The target is a DUF1330 domain-containing protein from a Leptospiraceae bacterium, possibly a single domain of a longer chain. The site combines a helical stretch with a neighbouring strand, and the binder was a 125-residue nanobody, numbered sequentially along its chain. All structures and binding effects described here were computed, and none was measured.

Target sequence: MFMLYILVKLRIHADRLSEFEEYEERALSILRKHGGNLLYRLRPAREARTNNAHGFLDAEQNTEMITEIHLLHFPDYDSFQRYGQCPEKERLQAERDLIIAHTDIQLCNALQRPPF

Starting nanobody: QVQLVESGGGLVQAGGSLRLACIASGRTGSIKTMAWFRQAPGKEREFVAAINLKDGNTYYGESVKGRFTISRDNAKNTVYLQMNRLKPEDTAVYFCAARNMDFTSNTDELPYFFWGQGTQVTVSS

Computed backbone of the complex, before any changes:
């Protein structure tokens, strides 16, 4: 079975971060139930300007939105499909839409080793 | 819990037209994109068209661009595929599909979690 890696970029309403943390706890429980894993949960670094090799310079502290980058993993396509279809995930959607302003999701291939 | 039901398939002569409909039912409020895919016998499933239900933007496969039009009703529970100037190579089972998450690609079938049973379109020469 071919493993799936999913890169998720979230724009979260900054005034709803507490709600996001509570939501995320429940969302991750559903994810794990279907074999998914959150491998990394990242925010753009405040010091990204000094490490500009990746082109990310976001240093705004008083924004209305917070960016998070998540790397997810599923063991196969069937697990990912079952997660996408599951009713518990669907029931969270209205709450999610109030907390998360934008989501961009990309399926990724893993390279056998890093190019560096 | 989304159910998709296609209709409007059938037999048509080359050069003719058909209009397919896909009715979504169940928990449809979370649907972000609806699409049509097709599969001819012995071939891989192929992207045909998609419509983003939030902004109304449409996307088409290269083989159907200019001939097919995807649209939706005001309730956004039904999408249509208007197929004009049909060719024998358009013969396939046409599937309605839906996804409840935003993805960068609209043409990749993997993010579409909900599928109809399909409707046969046969174009005779």

At the start, the nanobody's CDR3 lay across the target's Tyr77 to Glu90 and strand residues Asp104 to Leu107, while CDR1 approached target Glu90, Arg91 and Asp97. Each mutant was compared with the parent sequence, the best design up to that point.

## F114D

Phe114 of CDR3 packed against target Gln85. Replacing it with aspartate was predicted to impair binding. The mutant had no reliable pose, but a short, charged side chain is plausibly a poor substitute for a ring resting on glutamine.

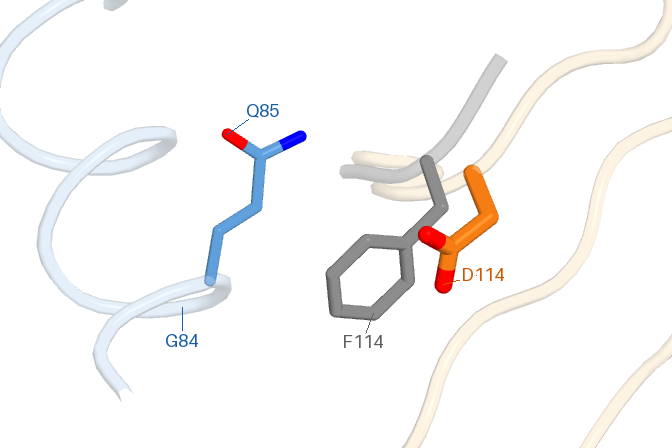
F114D near target Gly84 and Gln85, with the old side chain gray, the new one orange and target residues blue. Throughout, dashed lines are the polar contacts of just the one model drawn; the description keeps to bonds found in a majority of the models.

## T104I

Thr104 of CDR3 hydrogen-bonded to target Asp104 and paired its backbone with target Ile105. The isoleucine mutant ranked better and became the parent sequence. Its side chain packed on target Asp104, the backbone pairing held, and binder Asp102 also paired with target Ile105. Isoleucine suits extended backbones, so it may have steadied the loop along the strand.

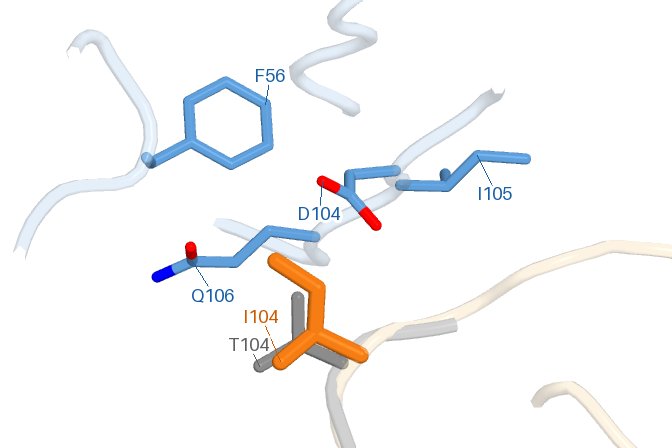
T104I beside target Asp104, Ile105 and Gln106.

## D108N

Asp108 of CDR3 only grazed target Leu107. Its substitution with asparagine was expected to reduce affinity sharply, and no dependable pose emerged. So light a contact does not explain the loss, though the charge may help shape the loop.

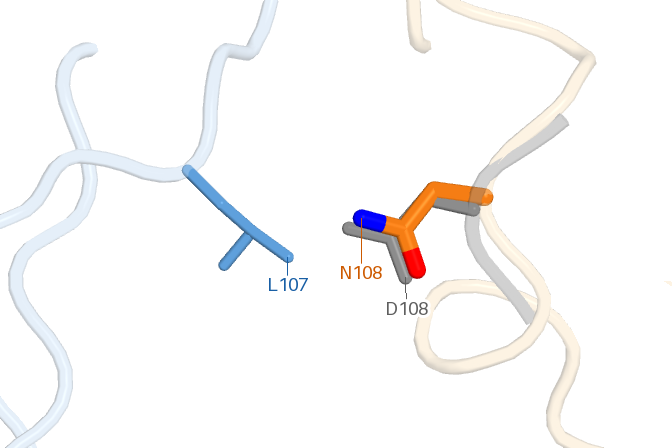
D108N near target Leu107, with the mutant laid onto the earlier design's pose.

## F103W

Phe103 of CDR3 packed on target Phe80 and Ile105, bridging helix and strand. With tryptophan there, the mutant ranked far worse. It could not be placed with confidence, perhaps because the larger ring did not fit.

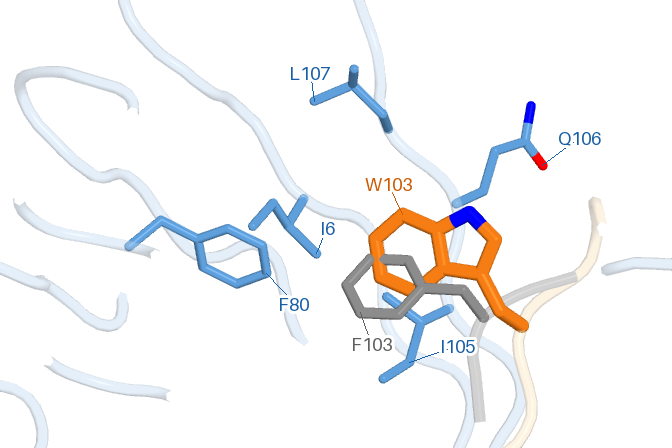
F103W among target Ile6, Phe80, Ile105 and Leu107.

## F103I

The same binder ring, resting on target Phe80 and Ile105, was next changed to isoleucine. This was predicted to diminish binding. The new side chain kept target Ile105 but lost Phe80, and binder Asn100 and Asp102 lost hydrogen bonds to the target backbone, although binder Ser30 gained packing on target Gln93. With both larger and smaller replacements faring worse, phenylalanine appeared well matched to the space.

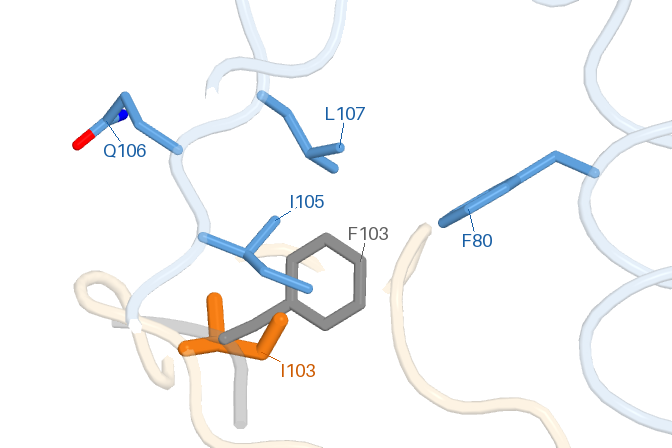
F103I beside target Phe80, Ile105 and Leu107.

## P111V

Pro111 of CDR3 made only glancing contact with target Phe80. Valine in its place was expected to enhance affinity and was carried forward. It packed on target Leu107, and the backbone of binder Tyr112 gained a hydrogen bond to target Gln81. Both the nonpolar contact and release from proline's rigid backbone may have helped.

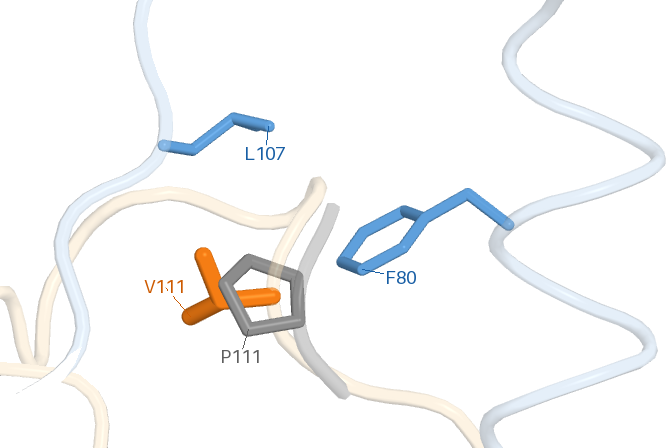
P111V near target Phe80 and Leu107.

## L110R+V111T

In CDR3, Leu110 packed on target Tyr77 and Leu107 and bonded through its backbone to target Gln81, while Val111 also packed on that leucine. Together, the substitutions were predicted to improve binding, giving a new parent sequence.

Binder Arg110 kept the old contacts and added a hydrogen bond to target Asn109, whereas Thr111 only brushed target Leu107. Binder Asn100 also gained a bond to target Glu90. Arginine can pack with its stem and bond with its tip, a plausible source of the gain, but neither substitution was tested alone.

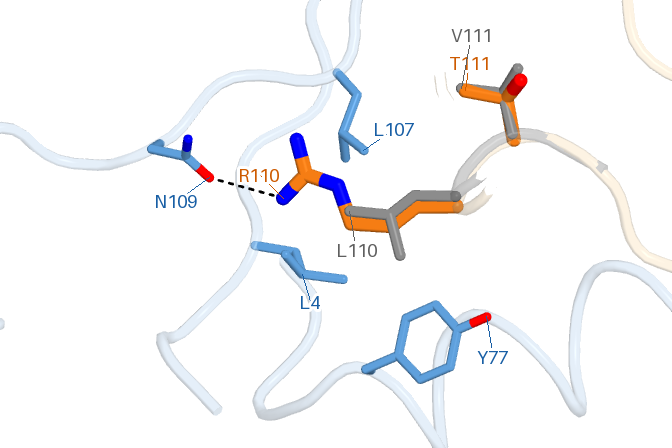
L110R+V111T near target Tyr77, Leu107 and Asn109.

## R27F+D102T+I104V

Arg27 of CDR1 sat near the like charge of target Arg91. In CDR3, Asp102 packed on target Thr103, Ile104 packed on target Asp104 and Ile105, and both paired with the target strand's backbone. This mutant ranked worse.

Binder Phe27 packed on target Glu90, but Thr102 lost its backbone pairing and Val104 lost its packing. A looser hold on the strand may have outweighed removal of the charge repulsion.

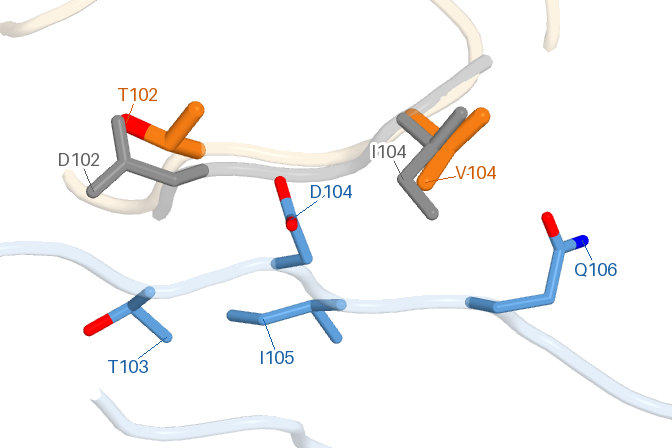
I104V and D102T along target Thr103 to Gln106.

## T33A

Thr33 of CDR1 had no lasting contact with the target. Shortening it to alanine was predicted to impair binding. Alanine made no contact either, but binder Asn100 lost its bond to target Lys89, Met101 shifted from target Tyr83 to Lys89, and Arg110 lost its bond to target Gln81. The threonine may therefore support CDR3 indirectly.

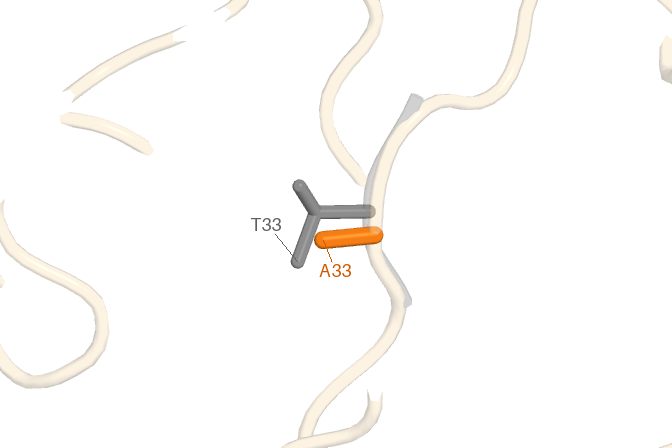
T33A, with no target residue close enough to be drawn.

## S30T+M101F+R110K

Ser30 of CDR1 hydrogen-bonded to target Glu90. In CDR3, Met101 packed on target Tyr83 and Ile105, and Arg110 engaged target Tyr77, Gln81, Leu107 and Asn109. A large drop in affinity was expected for this combination.

Binder Thr30 packed without bonding, Phe101 traded target Tyr83 for Gly84 and Lys89, and Lys110 retained only faint contacts. Binder Asn100 also lost its bonds to target Lys89 and Glu90. The vanished hydrogen bonds probably mattered, though no single substitution could be blamed.

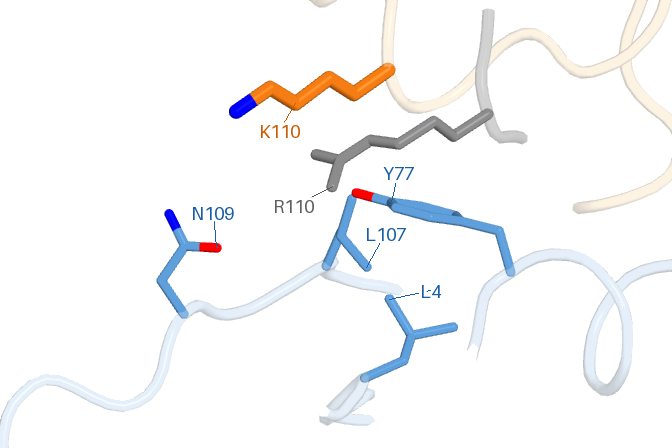
R110K near target Tyr77, Leu107 and Asn109.

## M34T

Met34 of CDR1 made no steady target contact. Threonine left predicted binding essentially unchanged and was not kept. It too stayed clear of the target, which may explain the tolerance.

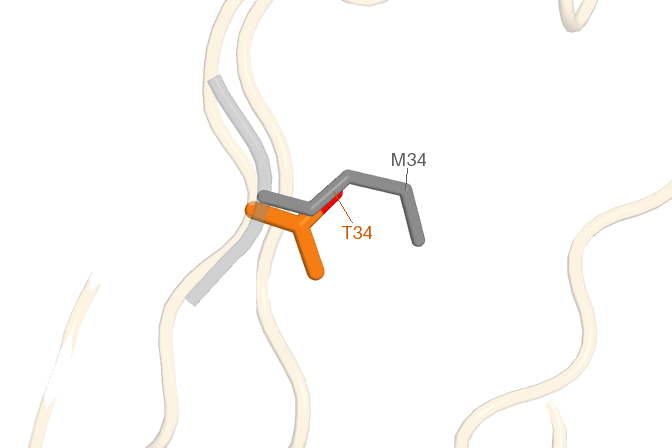
M34T, with no target residue within drawing range.

## I31L

Ile31, also in CDR1, had no steady partner on the target. The leucine mutant ranked about level with the parent sequence, which was retained. This conservative exchange created no lasting contact.

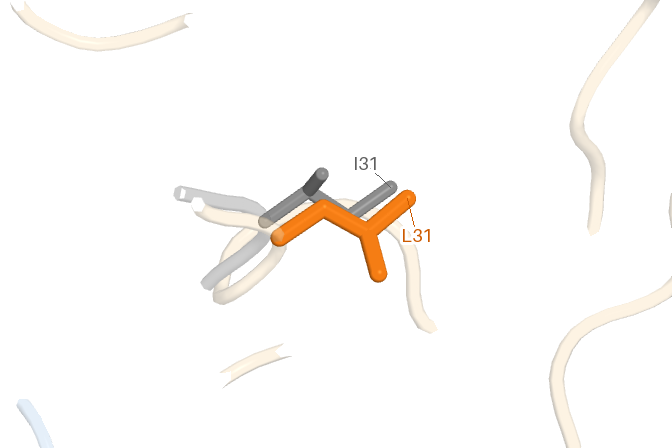
I31L, with no target residue near enough to show.

## S30T+Y112F+F114T

Ser30 of CDR1 bonded to target Glu90, while in CDR3 Tyr112 lightly touched target Gln81 and Phe114 packed on target Gln85. Changing them together was predicted to diminish binding greatly.

The pose shifted, binder Phe112 and Thr114 had no steady contacts, and Thr30 again packed without bonding. Binder Asn100 lost its bonds to target Lys89 and Glu90. New contacts from binder Arg110 and Phe113 apparently did not compensate for the weaker hold on the helical stretch.

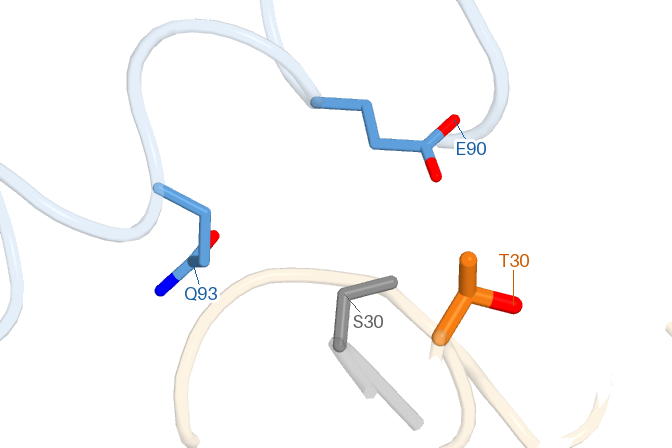
S30T near target Glu90 and Gln93.

## D102V+F113L

In CDR3, Asp102 lay against target Thr103 and paired with target Ile105. Phe113 covered target Phe80, Gln81 and Gly84, its backbone bonding to target Gln85. The mutant ranked far worse and had no trustworthy pose. Disturbing the strand and helix contacts at once may have been too much, but the effects were not separated.

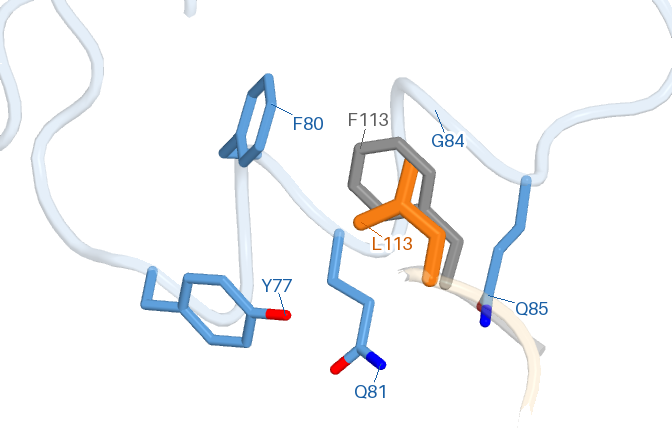
F113L near target Phe80, Gln81, Gly84 and Gln85.

## D102H

Binder Asp102, packed on target Thr103 and paired with target Ile105, was changed alone to histidine. This was expected to reduce affinity. Histidine kept the pairing and added hydrogen bonds to target Asp104 and the Thr103 backbone. However, binder Met101 moved from target Tyr83 to Phe80, and binder Ile104 lost its packing on target Ile105. The new bonds seemingly came at the expense of neighbouring fit.

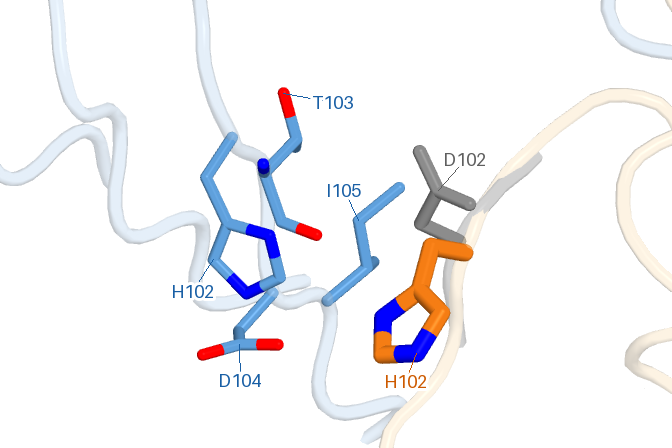
D102H beside target His102 to Ile105.

## M34T+S105D+T111V

Met34 of CDR1 and Ser105 of CDR3 had no steady target contacts, and binder Thr111 only skimmed target Leu107. These substitutions were predicted to boost binding and were kept.

Binder Val111 restored packing on target Leu107, while Thr34 and Asp105 made no steady contact. Binder Phe103 and Ile104 gained target Gln106, although Ile104 lost packing on target Ile105 and binder Lys32 neared the like charge of target Arg96. Since M34T alone had been neutral, the valine is a plausible contributor, but its effect was not separated from S105D.

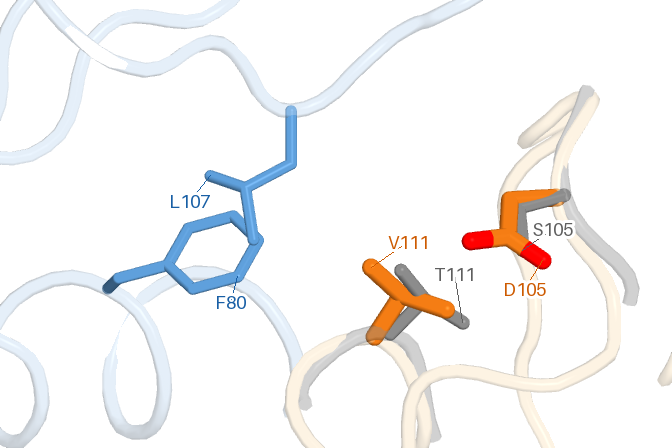
T111V and S105D, with target Phe80 and Leu107.

## Resulting design

That mutant was the best overall, ranking far better than the start, with a confidently predicted interface. It carried M34T+T104I+S105D+L110R+P111V.

Final nanobody: QVQLVESGGGLVQAGGSLRLACIASGRTGSIKTTAWFRQAPGKEREFVAAINLKDGNTYYGESVKGRFTISRDNAKNTVYLQMNRLKPEDTAVYFCAARNMDFIDNTDERVYFFWGQGTQVTVSS

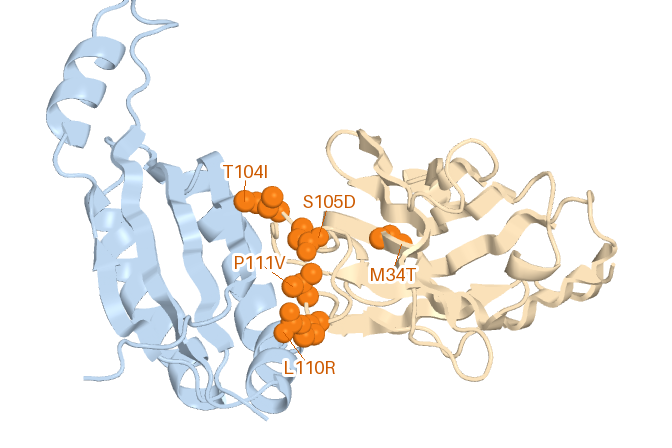
The whole final complex, with the target pale blue, the binder pale orange and side chains that differ from the start as orange spheres.

The predictions favor a CDR3 that pairs with the backbone of target Ile105, using aspartate at binder position 102 and isoleucine at 104, and that sets phenylalanine at 103 between helix and strand. The best design also had binder Met101 on target Tyr83, Phe113 and Phe114 along the helix, and Arg110 and Val111 covering target Tyr77 and Leu107. Small polar side chains, binder Ser30 and Asn100, supplied hydrogen bonds around target Lys89 and Glu90.

The predictions argue against resizing binder Phe103, putting aspartate at 114, or trading packing for extra hydrogen bonds at 102. They also favor keeping binder Thr33 and Asp108, which mattered despite making little or no contact with the target.